A tryptophan on one helix of a bacterial HEAT repeat domain-containing protein offers a broad aromatic face, with leucines and charged side chains nearby. This protein is the target, and the binder is a 63-residue minibinder that meets it with two helices. All structures and binding effects described here are computed predictions, not measurements.

Target sequence: MQELNQSLGARRDLWHKDYIKAAQNNISVTDLKKLASHNHYRVRARVAEHPHTPIQVLYNLALDPHFEVRSALVARDCIPAVIFELLLADECPEVRYELAENPFLELNRLLRLTEDINPYVSERAWRTLNTISHRRKNTVSVAKSVVADKKCMPVNNCSPEEDALKAETAITRKLLAS

Starting binder: SKEEQALERIGIIATLLRQTSTFVTEAYAAGDDKEFDKWLREEKGLAKMKIKLVLQFRRDQQQ

At the start, the binder's first helix runs along target Trp126, Leu129, Ser133 and Arg136. Its second helix covers target Leu107 and Leu111, and salt bridges flank these nonpolar contacts.

## Design 1: K44A/K52R

On the binder's second helix, Lys44 grazes target Glu168 and Lys52 forms a salt bridge with target Glu115. In the model, does K44A/K52R tighten or loosen the complex?

Result: It loosens the modelled complex greatly, and the starting design stays. No reliable binding arrangement emerges. Arginine keeps the charge but may fit the bridge poorly, although neither substitution can be blamed alone.

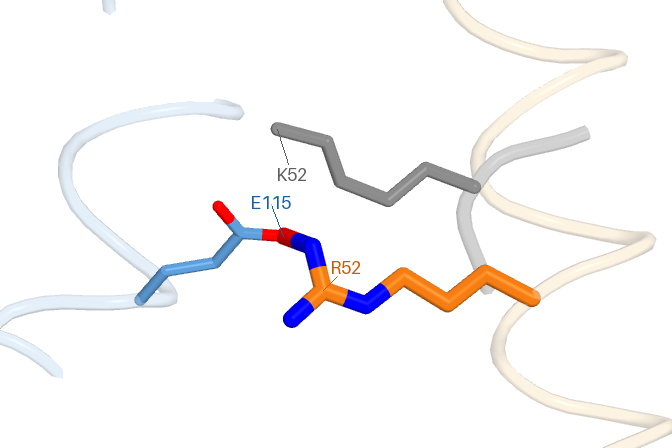
K52R beside target Glu115, with the old side chain gray, the new one orange and the target blue. In every panel, a dashed line is a polar contact in that particular model; the description keeps to bonds found in a majority of the models.

## Design 2: V54I

Binder Val54, on the second helix, has no lasting contact with the target. How does V54I alter recognition?

Result: Predicted recognition is essentially unchanged, so valine stays. The binder shifts and its Leu16 meets target Ile132, but the slightly larger isoleucine finds no steady partner.

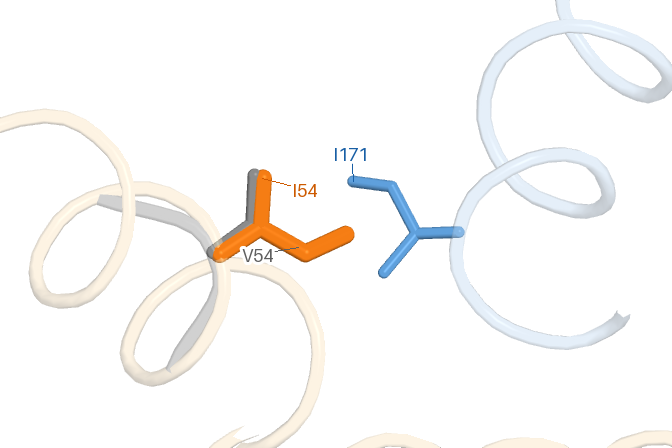
V54I near target Ile171, with the old binder overlaid on the new pose.

## Design 3: T25E

Thr25, on the binder's first helix, also lacks a steady partner. Does T25E strengthen binding?

Result: Yes, predicted binding strengthens, making this the best design so far. Glu25 rests against target Met153, while the pose shifts and binder Leu16 leaves target Leu107. With no new salt bridge, glutamate's reach may matter more than its charge.

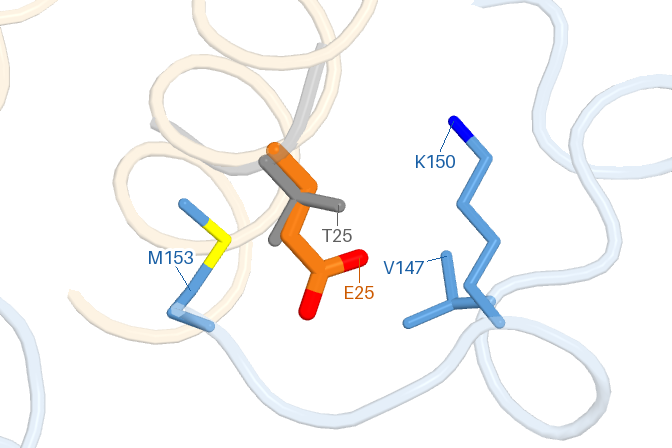
T25E with target Val147, Lys150 and Met153, the old binder overlaid on the new pose.

## Design 4: R9A

Binder Arg9, on the first helix, currently lies against target Trp126. How does R9A alter the interaction?

Result: The predicted interaction is sharply diminished, and Arg9 is retained. The binder can no longer be placed with confidence. Arginine's long chain and flat, charged tip suit an aromatic ring, and alanine is probably too small to replace them.

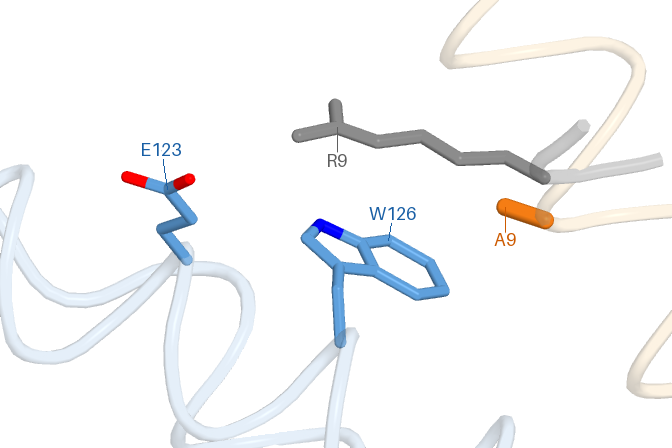
R9A with target Glu123 and Trp126.

## Design 5: V54Y/F57Q

On the binder's second helix, Val54 now brushes target Glu168, Ile171 and Thr172, and Phe57 leans on target Leu175. Would V54Y/F57Q be worth keeping?

Result: No, predicted binding declines, and the pair is dropped. Neither new residue holds a contact, though in the shifted pose binder Leu16 reaches target Leu107 and Arg136, and binder Met49 reaches target Trp126. Losing phenylalanine's nonpolar contact is a plausible cost, but the tyrosine may also contribute.

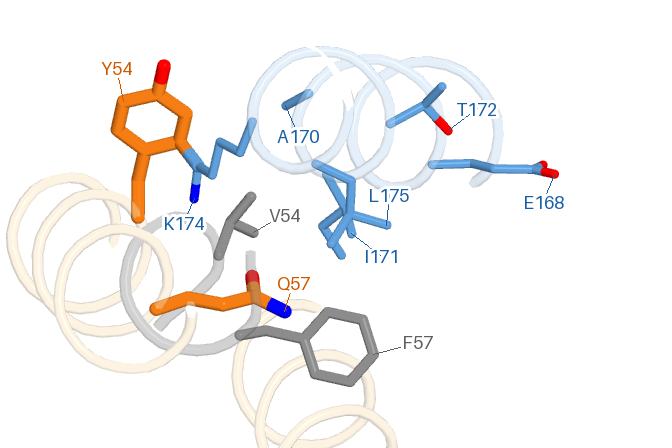
V54Y/F57Q with target residues including Glu168, Ile171, Thr172 and Leu175.

## Design 6: L16Y/F23M

Along the binder's first helix, Leu16 touches target Leu129 and Ser133, and Phe23 touches target Arg136 and Val140. Would switching to L16Y/F23M improve on the best design so far?

Result: No, it is a large predicted setback and is discarded. The model finds no convincing placement. Tyrosine may be too bulky and polar for leucine's spot, but its effect cannot be separated from losing the ring at position 23.

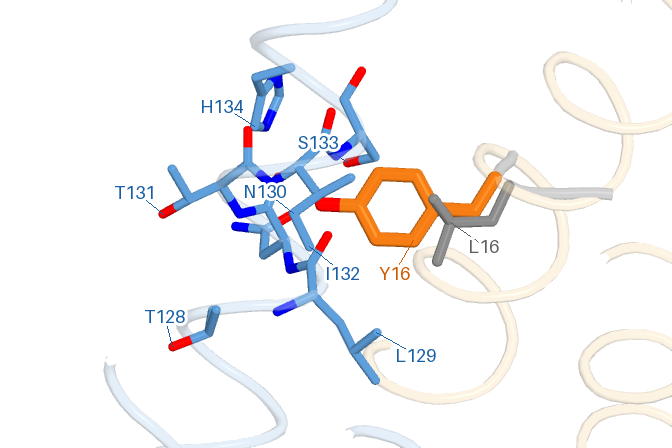
L16Y overlaid on the earlier pose, with target residues including Leu129, Ile132 and Ser133.

## Design 7: K44Y

Binder Lys44, on the second helix, now just skims target Glu161. Does K44Y tighten or loosen the complex?

Result: Neither; the modelled complex is about as tight, and lysine stays. The pose shifts and binder Leu16 regains target Leu107, but the tyrosine ring has no steady partner, which may be why it adds nothing.

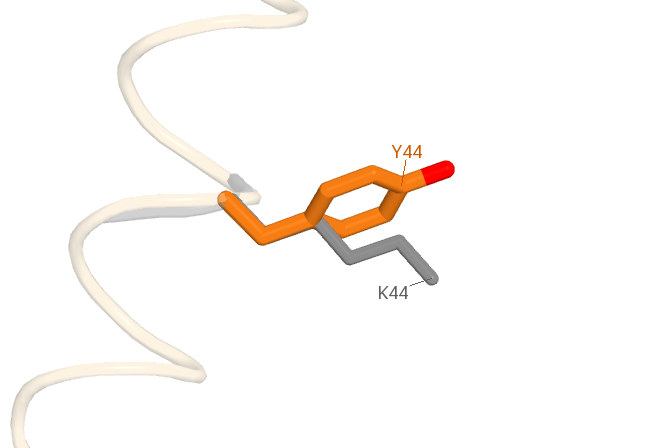
K44Y, with the old binder overlaid on the new pose and no target residue close enough to draw.

## Design 8: E26V

Glu26, on the binder's first helix, makes no consistent target contact. How does E26V change the way the binder recognises the target?

Result: Predicted recognition improves, and E26V joins T25E in the best design so far. Val26 nestles against target Ala143 and Val147, a nonpolar patch that probably suits it better than a charged glutamate. As the pose adjusts, binder Thr22 meets target Lys144 and binder Phe23 meets target Thr139.

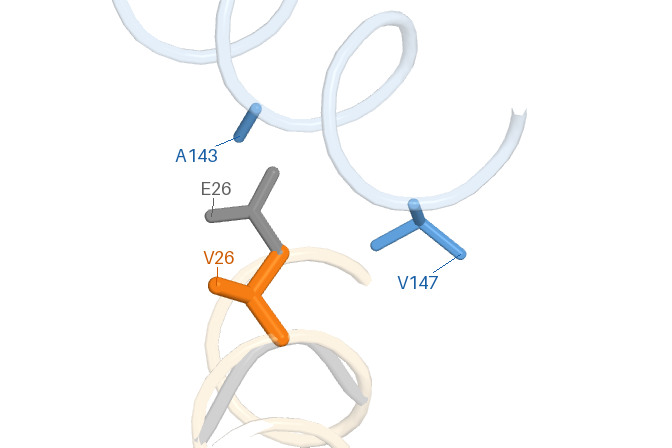
E26V with target Ala143 and Val147, the old binder overlaid on the new pose.

## Design 9: R9I

Binder Arg9 now forms a salt bridge with target Glu123 while lying against target Trp126. Does R9I strengthen binding?

Result: No, predicted binding becomes far weaker, so arginine stays. As with alanine, no trustworthy pose emerges. Nonpolar bulk appears insufficient, suggesting that this site favors arginine's reach and positive charge.

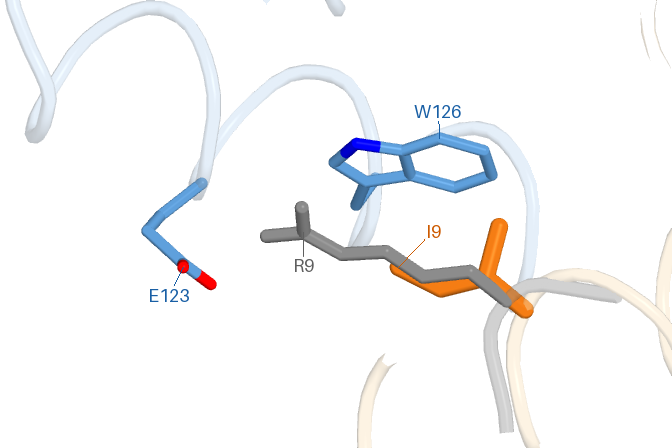
R9I overlaid on the earlier pose, with target Glu123 and Trp126.

## Design 10: F36Y/K38F

Neither Phe36 nor Lys38, on the binder's second helix, steadily touches the target at this stage. How does F36Y/K38F alter the interaction?

Result: The predicted interaction is enhanced, and both substitutions enter the best design so far. Neither new ring holds a target contact, although the pose shifts and binder Leu16 recovers target Leu107. That contact also returns with K44Y, without benefit, so the contacts leave this gain unexplained.

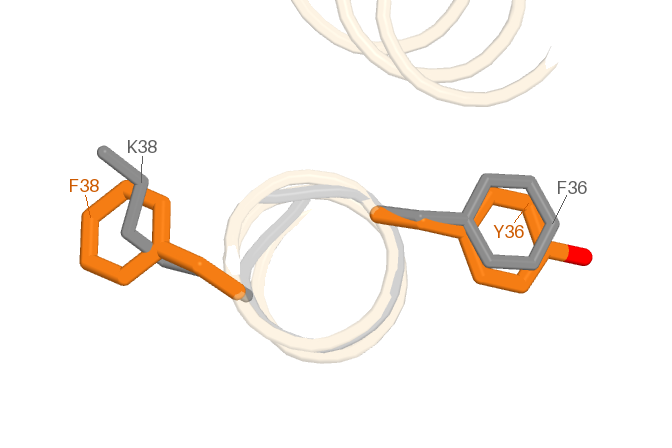
F36Y/K38F, with the old binder overlaid on the new pose and no target residue close enough to draw.

## Design 11: R41D

Binder Arg41, on the second helix, makes a salt bridge with target Glu106 and a backbone hydrogen bond to target Asn108. Would R41D be worth adopting?

Result: Not especially; predicted binding barely changes, and Arg41 stays. Aspartate loses the bridge but keeps the backbone bond and adds a hydrogen bond to target Asn108, perhaps an even trade.

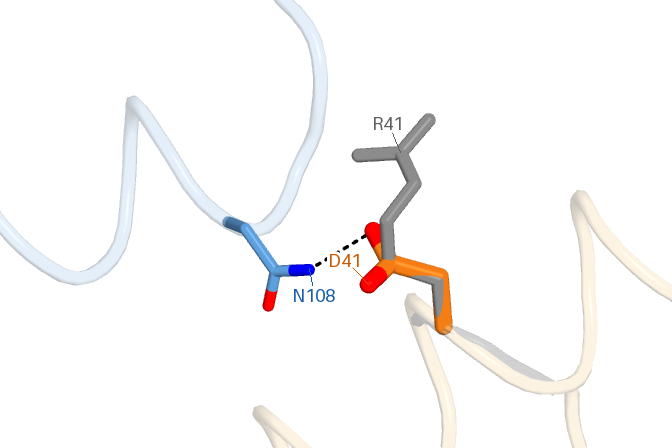
R41D with target Asn108, the old binder overlaid on the new pose.

## Design 12: A29L

Ala29, late in the binder's first helix, has no regular target partner. Would A29L improve on the best design so far?

Result: No, it is predicted to be a lateral change and is not kept. Leucine reaches target Val147 and Lys150, but contact at this edge may be too exposed to add much.

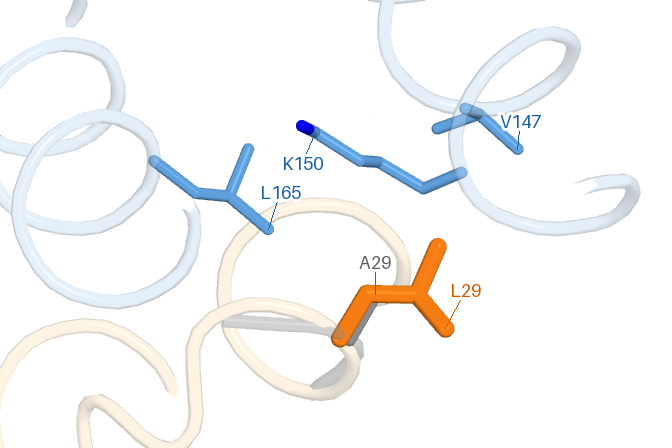
A29L with target Val147, Lys150 and Leu165, the old binder overlaid on the new pose.

## Design 13: R18E

Binder Arg18, on the first helix, forms no persistent target contact. Does R18E tighten or loosen the complex?

Result: Neither; modelled binding is much the same, so Arg18 remains. Glutamate forms a salt bridge with target Lys144, but the cost of drawing both charges away from water may cancel their attraction.

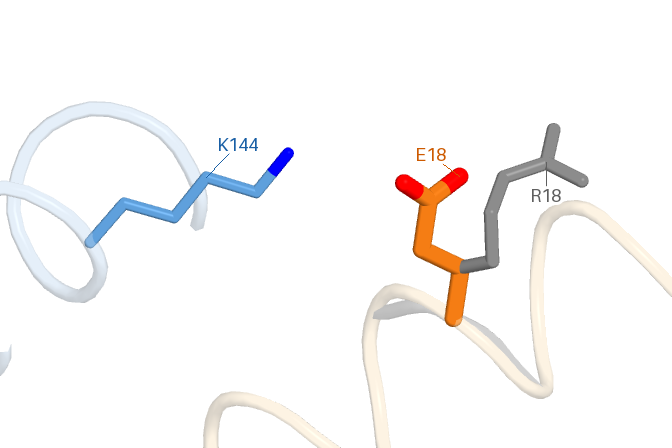
R18E with target Lys144, the old binder overlaid on the new pose.

## Design 14: Q19H/F23E

On the binder's first helix, Gln19 hydrogen-bonds to the backbone of target Ser133 and touches target Arg136 and Val140. Binder Phe23 covers target Arg136, Thr139 and Val140. How does Q19H/F23E alter recognition?

Result: Predicted recognition is about the same, and the pair is not adopted. His19 keeps only target Arg136, Glu23 has no steady partner, and binder Thr20 and Glu42 lose their polar links to that arginine. The shifted pose may compensate, bringing binder Thr15 against target Ser133 and Lys137, and binder Phe38 against target Glu106.

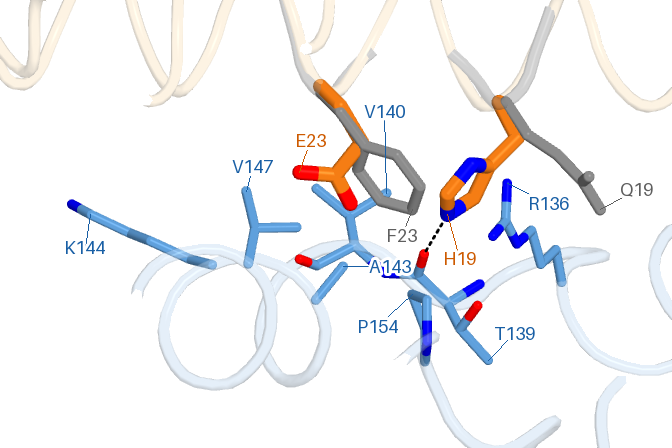
Q19H/F23E with target residues including Arg136, Thr139 and Val140, the old binder overlaid on the new pose.

## Design 15: M49V

Binder Met49, on the second helix, rests against target Leu111 and Glu115. Does M49V strengthen binding?

Result: No, predicted binding stays about level, and methionine remains. Valine keeps only target Leu111, while binder Glu35 gains contact with target Arg173. Covering the leucine may be all this position needs to do.

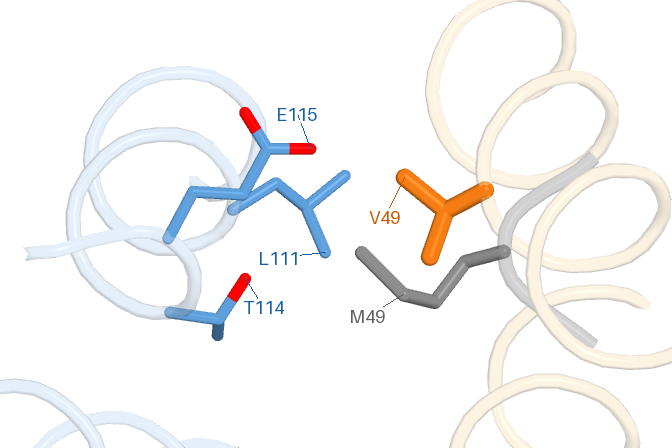
M49V with target Leu111, Thr114 and Glu115.

## Design 16: Q5L/V26A

On the binder's first helix, Gln5 hydrogen-bonds to target Glu123, and Val26 sits against target Ala143 and Val147. How does Q5L/V26A alter the interaction?

Result: The predicted interaction is practically unaltered, and neither substitution is kept. Leu5 has no steady partner, Ala26 retains only target Ala143, and the shifted pose breaks the bridge from binder Arg9 to target Glu123. This suggests that Arg9 matters more for its contact with target Trp126.

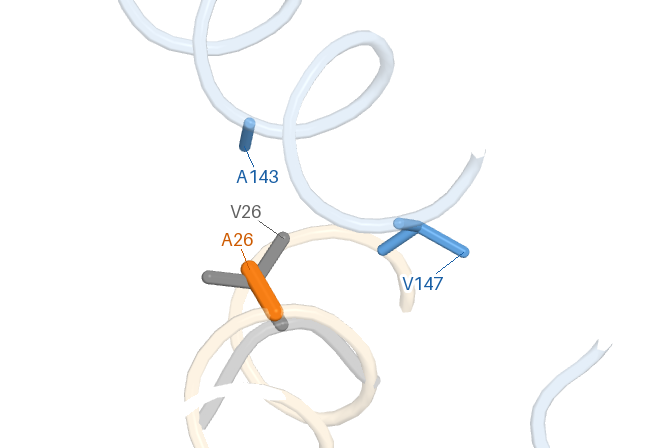
V26A with target Ala143 and Val147, the old binder overlaid on the new pose.

## Design 17: V26L

Binder Val26 lies on the patch formed by target Ala143 and Val147. Would V26L be worth keeping?

Result: Not especially; predicted binding hardly moves, so valine stays. Leucine keeps both contacts and adds target Thr169, while binder Glu35 and Trp39 meet target Arg173. The patch seems to accept nonpolar side chains of several sizes.

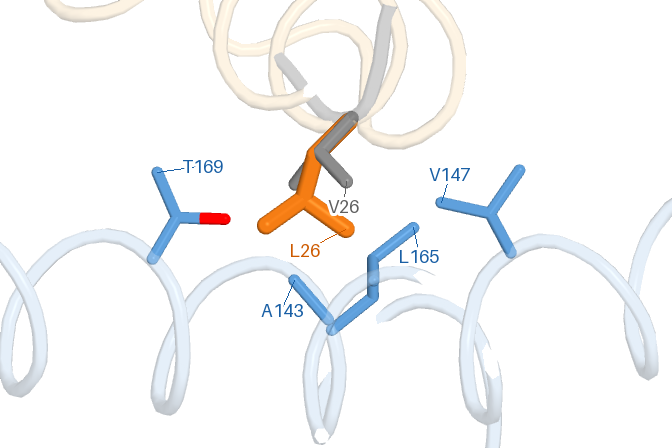
V26L with target Ala143, Val147, Leu165 and Thr169, the old binder overlaid on the new pose.

## What the predictions favor

The best design overall is Design 10, carrying T25E/E26V/F36Y/K38F. Its predicted binding is far better than the starting binder's, and its interface is modelled with confidence.

Final binder: SKEEQALERIGIIATLLRQTSTFVEVAYAAGDDKEYDFWLREEKGLAKMKIKLVLQFRRDQQQ

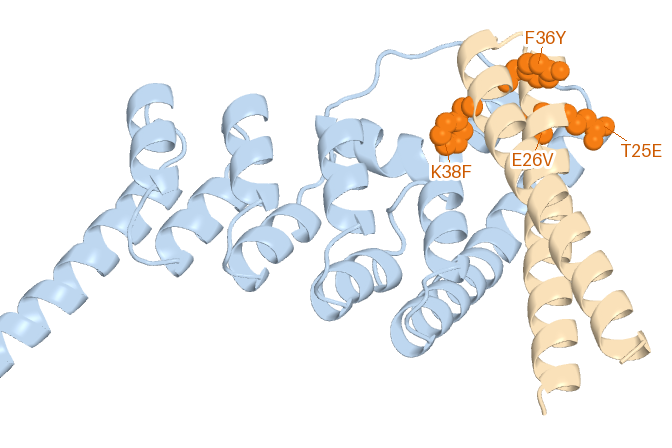
The final complex, with the target pale blue, the binder pale orange and side chains that differ from the start as orange spheres.

Most clearly, the predictions favor arginine at binder position 9 against target Trp126, which binder Ile13 and Leu53 also touch. Nonpolar binder residues Ile12, Leu16, Leu46 and Met49 cover the target's leucines. Binder Lys52 pairs with target Glu115, while the bridges from binder Arg41 and Glu42 appear replaceable by other contacts.

The predicted gains come with glutamate at binder position 25, a nonpolar residue at 26 facing target Ala143 and Val147, and binder Tyr36 with Phe38, whose benefit seems indirect. Extra contacts from binder positions 18 and 29 bring no clear advantage.

The predictions argue against alanine or isoleucine at position 9, and against K44A/K52R, L16Y/F23M and, less strongly, V54Y/F57Q, each judged only as a pair. They favor a binder that keeps the target's tryptophan and leucines covered and extends its first helix's contacts onto the small nonpolar patch beyond.